# Mutating a nanobody against a head-to-tail stopper

The target was the head-to-tail stopper from Nocardiopsaceae, possibly a single domain of it: MAHEVGAQEKITYGRNDRFEGGPVGGGRFWVDEQGRPTARIGGPPDWWPNRMIDVRVGDTFTVGGQTWRITDIADPESPQAYLLTTRVG

The starting nanobody, numbered sequentially rather than by an antibody scheme, was: QVQLVESGGGLVQPGGSLRLSCAASGSDSIFDRMGWYRQAPGEQRESVASMSSSGTTYYADSVKGRFTISRDNAKNTVALQMNSLKPEDTAVYYCHALDFRYGWVYNYWGQGTQVTVSS

Backbone model:
């Protein structure tokens, strides 16, 4: 699925959501020690060391040649948790 | 191969109690989250209660104060103590486990156990 810059996508806790270049998995959500909503998302093999990265609002990630920014992390202590992204490059 | 086996369902009168148990086999990993969903006829499956590997709990609003989830990470088990049961709690209850490994989310489901709350 191709996305324009400015497109929005959601990464949902407990799912492997489809992005250009492969699925991105919403594997863990929590609130860190400073009270910031945080997520651990799973992606392609070049996400070292275990194909997982930890993200917060404002962070970016790259998959399938597309760069996405985290714009919101909702309900991080609930199984209904999700995060929102916007393509920025 | 992961298998989840539920037990403890049955028929109970309103106001009664049941304890559901679920044992996971086929994995020595601690699951990122284990819990219970339920589905009544004609309704969508809904999350009832769950617990993360670190002990963070979630309860649906409809069961708060009546249900208590517990987990034994060493035995890979999860249990749901259901008190003050209501007819509206009647459903098939499914054990659920979530594993997050090497960039991929895995969901496992039990076959379900019937809970019926009726006079």
């Amino acid at each position: 699925m191709a996305h324009e810059v400015g497109a929005q996508e959601k990464i949902t806790y407990g799912r492997n959501d489809r992005f250009e270049g492969g699925p991105v998995g919403g594997g863990r959500f929590w609130v860190d020690e400073q009270g910031r909503p945080t997520a651990r998302i799973g992606g392609p093999p070049d996400w070292w060391p275990n194909r997982m990265i930890d993200v917060r609002v404002g962070d970016t990630f790259t998959v399938g040649g597309q760069t996405w920014r985290i714009t919101d992390i909702a309900d991080p202590e609930s199984p209904q948790a999700y995060l929102l992204t916007t393509r920025v490059g | 191969q992961v298998q989840l086996v539920e037990s403890g369902g049955g028929l109970v009168q309103p106001g009664g109690s049941l304890r559901l148990s679920c044992a996971a086999s086929g994995s020595d990993s601690i699951f990122d989250r284990m819990g219970w969903y339920r589905q009544a006829p004609g309704e969508q499956r809904e999350s009832v209660a769950s617990m993360s590997s670190s002990g963070t709990t979630y309860y649906a609003d409809s069961v708060k104060g009546r249900f208590t989830i517990s987990r034994d990470n060493a035995k890979n088990t999860v249990a749901l103590q259901m008190n003050s049961l209501k007819p509206e709690d009647t459903a098939v209850y499914y054990c659920h486990a979530l594993d997050f490994r090497y960039g991929w989310v895995y969901n496992y489901w039990g076959q379900g156990t019937q809970v019926t709350v009726s006079s």

All structures and binding outcomes here are computed predictions, and none comes from an assay.

1. Introduced into the starting design, L98H produced a predicted loss in binding. Leu98, in the binder's CDR3, had packed against Tyr13 in a target loop. Histidine kept that contact and added a hydrogen bond to the backbone of target Gly27. Nearby, binder Arg33 lost its hydrogen bond to Tyr13, while binder Asp32 gained one and packed against target Arg28. The new bonds may not have repaid this rearrangement and the cost of partly burying a polar ring. The starting design remained the current lead.

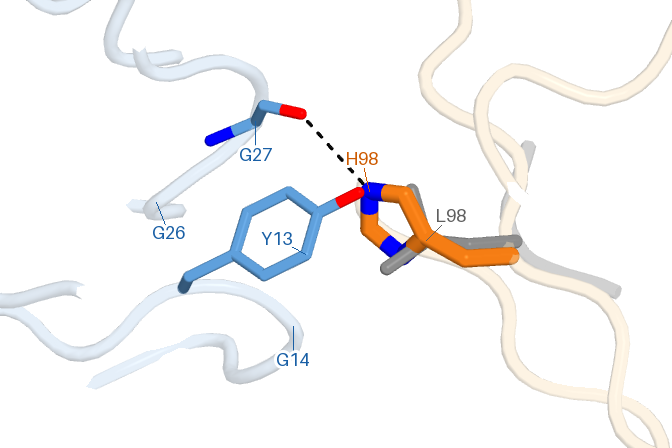
L98H beside target Tyr13, Gly14, Gly26 and Gly27, with the old side chain gray, the new one orange and target residues blue. Only one of the repeated predictions is pictured each time, with dashes for its possible hydrogen bonds; only those that persist from model to model count as bonds in the text.

2. When G103Y was made, the binder was predicted to bind worse. Gly103, in CDR3, had formed a backbone-to-backbone hydrogen bond with target Asn50. Tyrosine gave this up and lay against target Gly42 and Arg51 instead. Glycine can adopt backbone angles that other residues find costly, so this loop, as it stood, may have accommodated the ring poorly. The mutation was dropped.

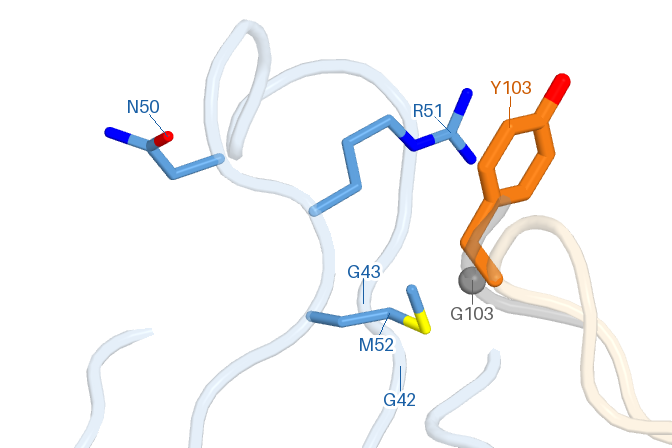
G103Y with target Gly42, Gly43, Asn50, Arg51 and Met52.

3. Versus the current lead, the Y58T and V105H double mutant was predicted to be a far weaker binder. Tyr58, in CDR2, had rested on target Ser78 and Pro79. Val105, in CDR3, had packed against target strand residues Gly14, Arg15, Asn16 and Gly25, with its backbone hydrogen-bonded to Asn16. The mutant could not be placed reliably on the target. Threonine may have been too short, or histidine too bulky, but the pair did not separate these explanations. Neither was kept.

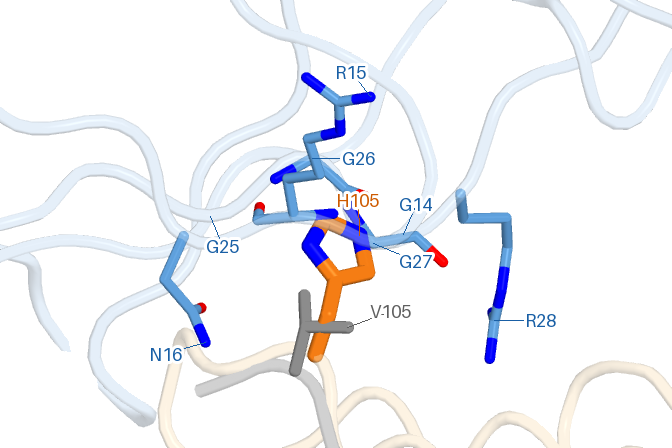
V105H laid onto the earlier design's pose, with target Gly14 to Asn16 and Gly25 to Arg28.

4. With G103N and V105P in place, the binder was modelled as binding much more loosely. Both CDR3 positions had made backbone hydrogen bonds, Gly103 to target Asn50 and Val105 to target Asn16. Proline lacks a backbone NH and restricts the chain, while asparagine adds a side chain where there had been none. Either could have distorted the loop, but no dependable pose emerged to show how, and both were discarded.

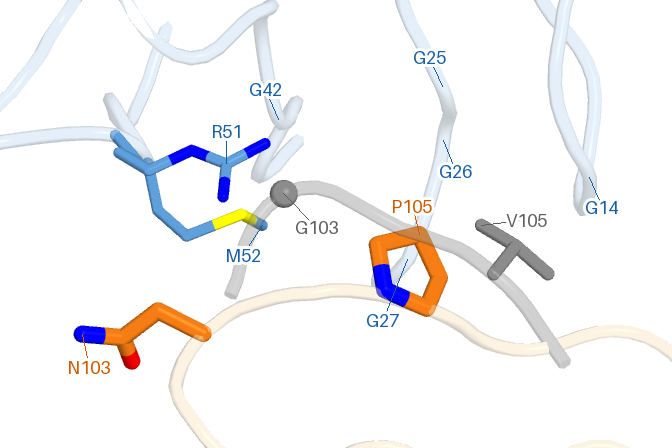
V105P and G103N near target Gly14, Gly25 to Gly27, Gly42, Arg51 and Met52.

5. Where R33Y was made, predicted affinity fell sharply. Arg33, in CDR1, had both packed against target Tyr13 and hydrogen-bonded to it. Arginine suits that double role, having a long, flexible stem and a tip rich in hydrogen-bond donors. A rigid tyrosine ring probably could not reproduce the arrangement, although the mutant's position on the target was too uncertain to check. Arg33 stayed.

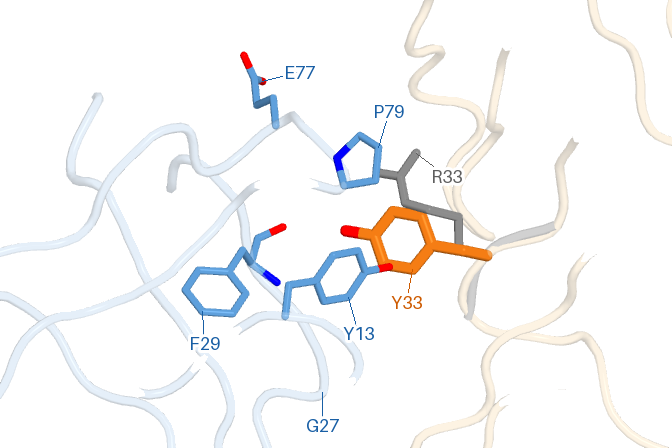
R33Y laid onto the earlier design's pose, with target Tyr13, Gly27, Phe29, Glu77 and Pro79.

6. Introduced together, Y58L and L98S produced a large loss in predicted binding, and no trustworthy complex was obtained. Leucine removed the flat CDR2 ring that had covered target Ser78 and Pro79, while serine removed most of the nonpolar CDR3 side chain that had met target Tyr13. Aromatic rings often pack well on proline, so the first change was plausibly costly, but so was the second. The current lead was unchanged.

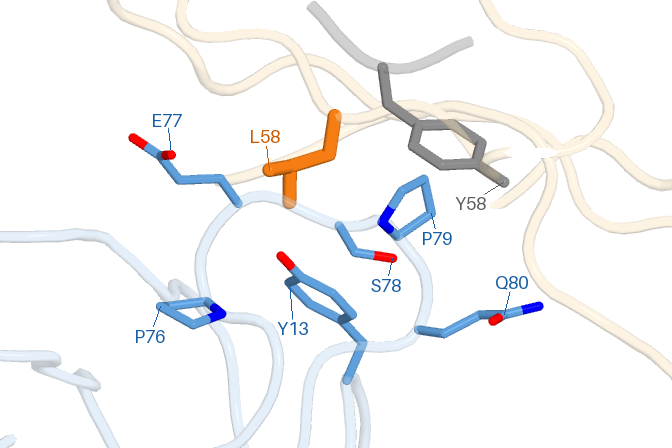
Y58L with target Tyr13 and Pro76 to Gln80.

7. When G103Q was made, the binder was expected to bind far worse. This single mutation replaced the CDR3 glycine that had bonded to the backbone of target Asn50, and it left no convincing binding pose. A long, flexible, polar side chain may have cost the loop its shape without offering even the flat packing surface of tyrosine. Glutamine was not retained.

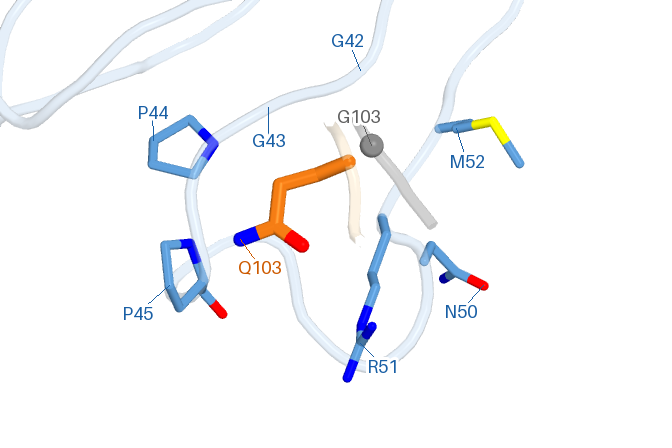
G103Q with target Gly42 to Pro45 and Asn50 to Met52.

8. Versus the current lead, the S50Y and T57K mutant was predicted to be the weaker binder. Neither CDR2 residue had contributed much directly: Ser50 only grazed target Pro79, and Thr57 had no consistent partner. The mutant's placement was uncertain, and the old contacts do not explain the loss. Crowding by the larger tyrosine was one possibility. Both mutations were set aside.

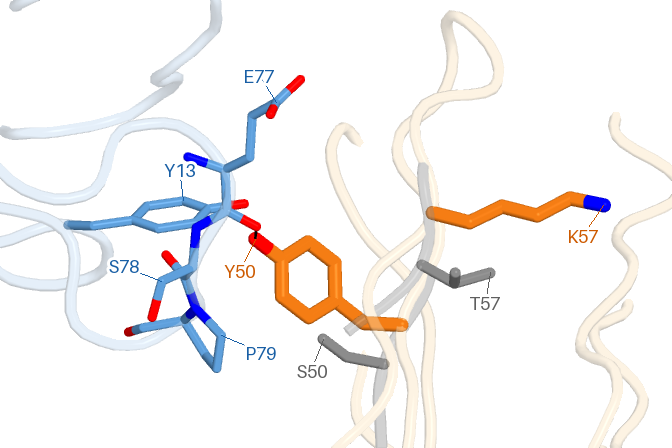
S50Y and T57K near target Tyr13, Glu77, Ser78 and Pro79.

9. With D32E in place, the binder was predicted to grip the target more tightly. Asp32, in CDR1, had formed a salt bridge with Arg28 on a target strand. Glutamate preserved the bridge and also packed against that arginine, while binder Leu98 picked up a contact with target Gly14. The extra methylene probably let the acid reach its partner more comfortably and supplied some nonpolar surface. This mutant became the current lead.

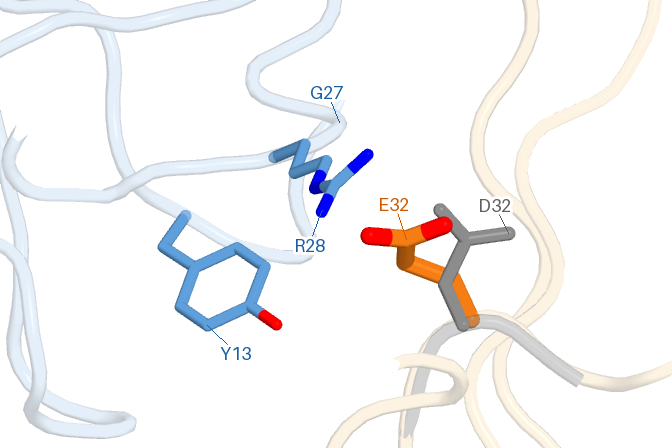
D32E with target Tyr13, Gly27 and Arg28.

10. Where L98H was made in the new lead, predicted affinity was essentially preserved. Histidine again packed on target Tyr13 and hydrogen-bonded to the backbone of target Gly27, but it lacked leucine's contact with target Gly14. Binder Thr56, in CDR2, came to rest against target Glu77. Unlike in mutant 1, binder Arg33 lost no hydrogen bond, which may explain the milder result. With nothing gained overall, Leu98 was kept.

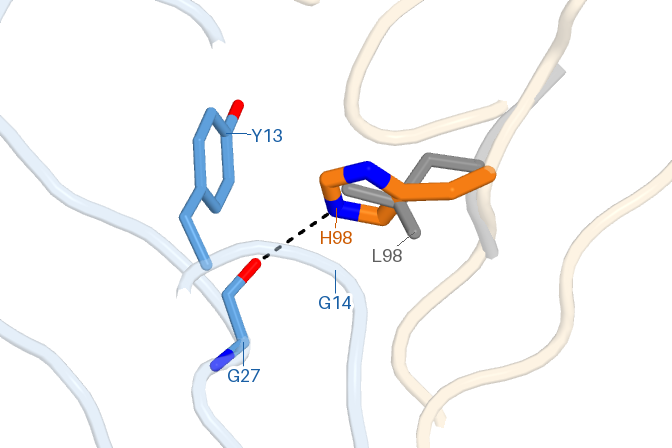
L98H with target Tyr13, Gly14 and Gly27.

11. Introduced into the current lead, L98H and G103Y produced a computed loss in binding. Histidine packed on target Tyr13 and Gly14 as leucine had, without bonding to Gly27. Binder Gly103 now only brushed the target, whereas tyrosine packed on target Gly42 and Arg51. Binder Arg33 also reached target Pro79, and binder Thr56 met target Glu77. Since L98H alone had been neutral, suspicion fell on the tyrosine or the combination, though the added contacts do not explain a loss. Neither mutation was carried forward.

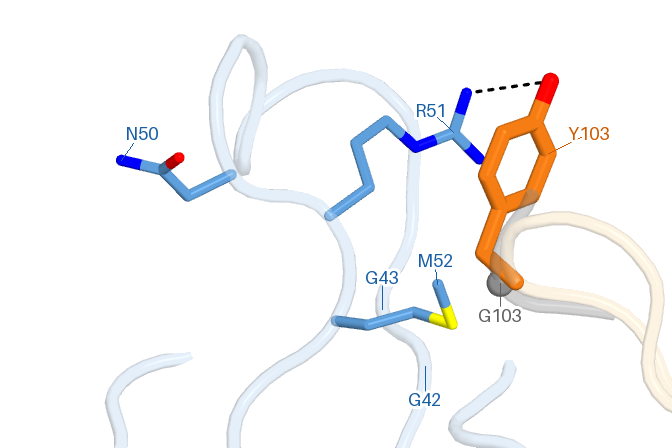
G103Y with target Gly42, Gly43, Asn50, Arg51 and Met52.

12. When L98I and G103S were made, the binder was predicted to bind worse. Isoleucine held on to target Tyr13 but lost target Gly14. Serine, replacing a glycine that scarcely touched the target, packed on target Gly42 and Arg51 and hydrogen-bonded to Arg51 and the Gly43 backbone. Binder Thr56 again met target Glu77. New hydrogen bonds must repay the loss of bonds to water, and these may not have offset poorer packing or loop strain. The current lead stood.

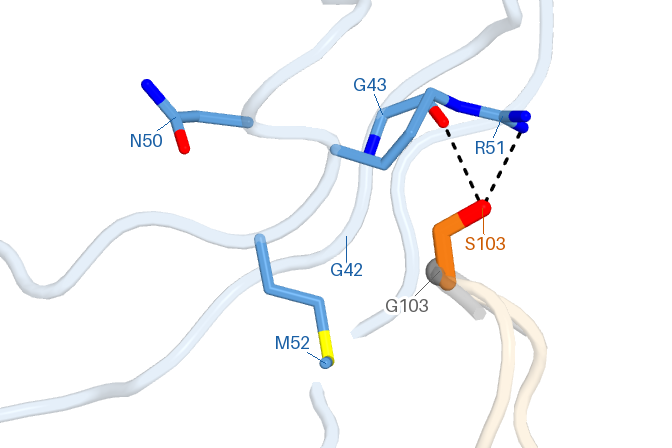
G103S with target Gly42, Gly43, Asn50, Arg51 and Met52.

13. Versus the current lead, the R101P and G103Y mutant was predicted to be the stronger binder. Neither arginine nor proline at CDR3 position 101 made a lasting contact with the target. Tyr103 went beyond glycine's glancing touch to pack on target Gly42 and Arg51, as it had before, but now binder Tyr102 packed on Arg51 too. Binder Thr56 also met target Glu77. Proline may have shaped the loop to present both rings, or removing a positive charge may have eased the approach to Arg51. The pair was adopted as the current lead.

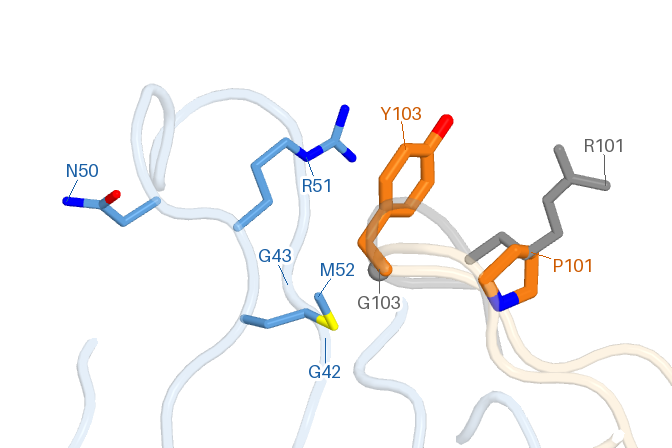
G103Y and R101P near target Gly42, Gly43, Asn50, Arg51 and Met52.

14. With W104T and N107S in place, the binder was modelled as binding more loosely. In CDR3, the broad Trp104 ring had covered target Asn16 and Pro23, while the small threonine hardly reached Asn16. Asn107 had hydrogen-bonded to the backbone of target Gly14, and the shorter serine found no regular partner. Binder Val105 also lost its packing on Asn16. Both shortenings plausibly contributed, in unknown proportions, and neither was kept.

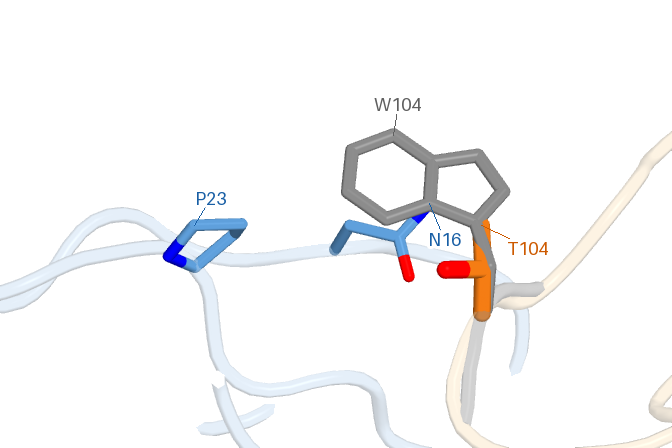
W104T with target Asn16 and Pro23.

15. Where the reversion Y103G was made, predicted affinity slipped. Glycine replaced the ring's packing on target Gly42 and Arg51 with only faint contacts. Elsewhere, binder Tyr102 no longer packed on Arg51, nor binder Glu32 on target Tyr13, nor binder Thr56 on target Glu77. Because Pro101 remained, this isolated a benefit from Tyr103 in the proline-containing loop. Set beside mutants 2 and 11, it suggested that the tyrosine's value depended on its neighbor at 101. Tyr103 was retained.

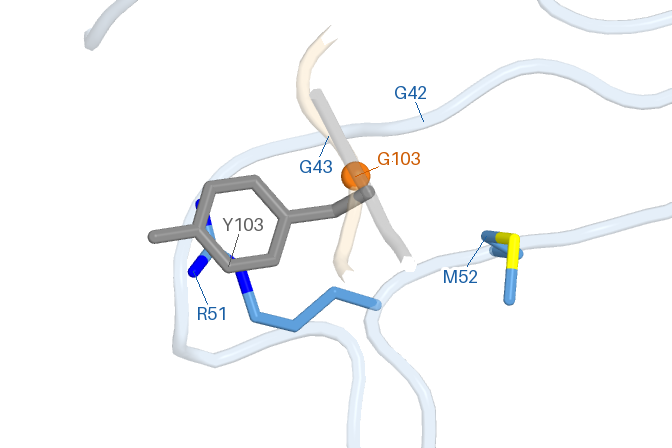
Y103G with target Gly42, Gly43, Arg51 and Met52.

16. Introduced into the current lead, Y58L and F100Y produced a steep drop in predicted binding. Phe100, in CDR3, had nestled among target strand residues Gly27, Arg40, Ile41 and Met52, where an added hydroxyl might have found neither room nor a partner. Leucine also removed the CDR2 ring from target Ser78 and Pro79. With no reliable pose and both changes made at once, the loss could not be assigned to either. Both were rejected.

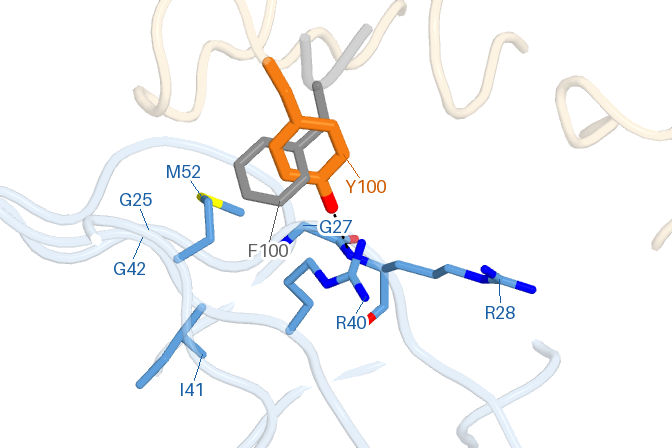
F100Y with target Gly25, Gly27, Arg28, Arg40 to Gly42 and Met52.

17. When E32Y and Y102L were made, the binder was expected to bind much worse, and its location on the target became unclear. Glu32 had packed on target Tyr13 and Arg28, hydrogen-bonding to the former and forming a salt bridge with the latter. A neutral tyrosine could not supply that bridge. In CDR3, leucine removed the aromatic face that Tyr102 had laid against target Arg51 and Met52. Either loss could have mattered, and the current lead was kept.

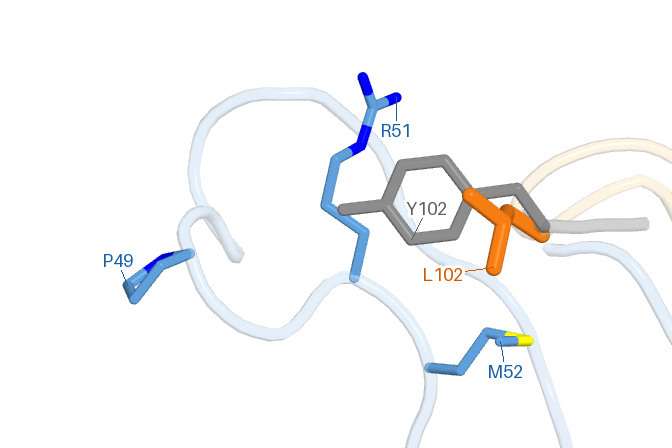
Y102L laid onto the earlier design's pose, with target Pro49, Arg51 and Met52.

18. Versus the current lead, the Y58L and L98K mutant was predicted to be a much weaker binder, with no credible pose. Lysine put a charge where Leu98 had packed on target Tyr13 and Gly14, and leucine again displaced the ring from target Ser78 and Pro79. Every mutant lacking Tyr58 had fared very badly, but each carried another mutation, so its importance remained an inference. Neither change was adopted.

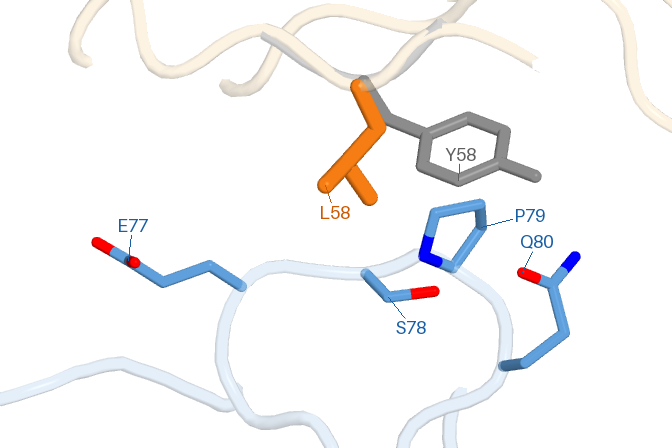
Y58L laid onto the earlier design's pose, with target Glu77 to Gln80.

The best design overall was mutant 13, carrying D32E, R101P and G103Y. It was predicted to bind far better than the starting nanobody, with a confidently modelled interface. Its sequence was: QVQLVESGGGLVQPGGSLRLSCAASGSDSIFERMGWYRQAPGEQRESVASMSSSGTTYYADSVKGRFTISRDNAKNTVALQMNSLKPEDTAVYYCHALDFPYYWVYNYWGQGTQVTVSS

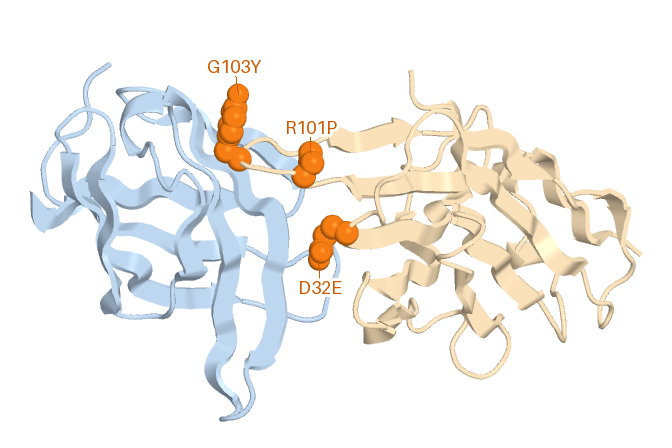
The whole final complex, with the target pale blue, the binder pale orange and side chains that differ from the start as orange spheres.

Against this target, the predictions favored an acid at binder position 32, glutamate over aspartate, to pair with target Arg28. Around target Tyr13, they favored a long hydrogen-bond donor, arginine, at 33 and nonpolar leucine at 98, where histidine was at best neutral. Target Gly42, Arg51 and Met52 were best met by tyrosines at binder positions 102 and 103, with the latter helping only when proline replaced arginine at 101.

The rest of the predicted interface rested on binder residues that were changed only in pairs, so the evidence for each is weaker. These were an aromatic Tyr58 on target Pro79, a nonpolar Phe100 against target Ile41 and Met52, a broad Trp104 over target Asn16 and Pro23, a compact Val105 with its backbone bonded to Asn16, and a polar Asn107 reaching the target Gly14 backbone. The predictions argued against shrinking the aromatic residues, removing the charges at 32 and 33, putting glutamine at 103, or assuming that an extra hydrogen bond means tighter binding.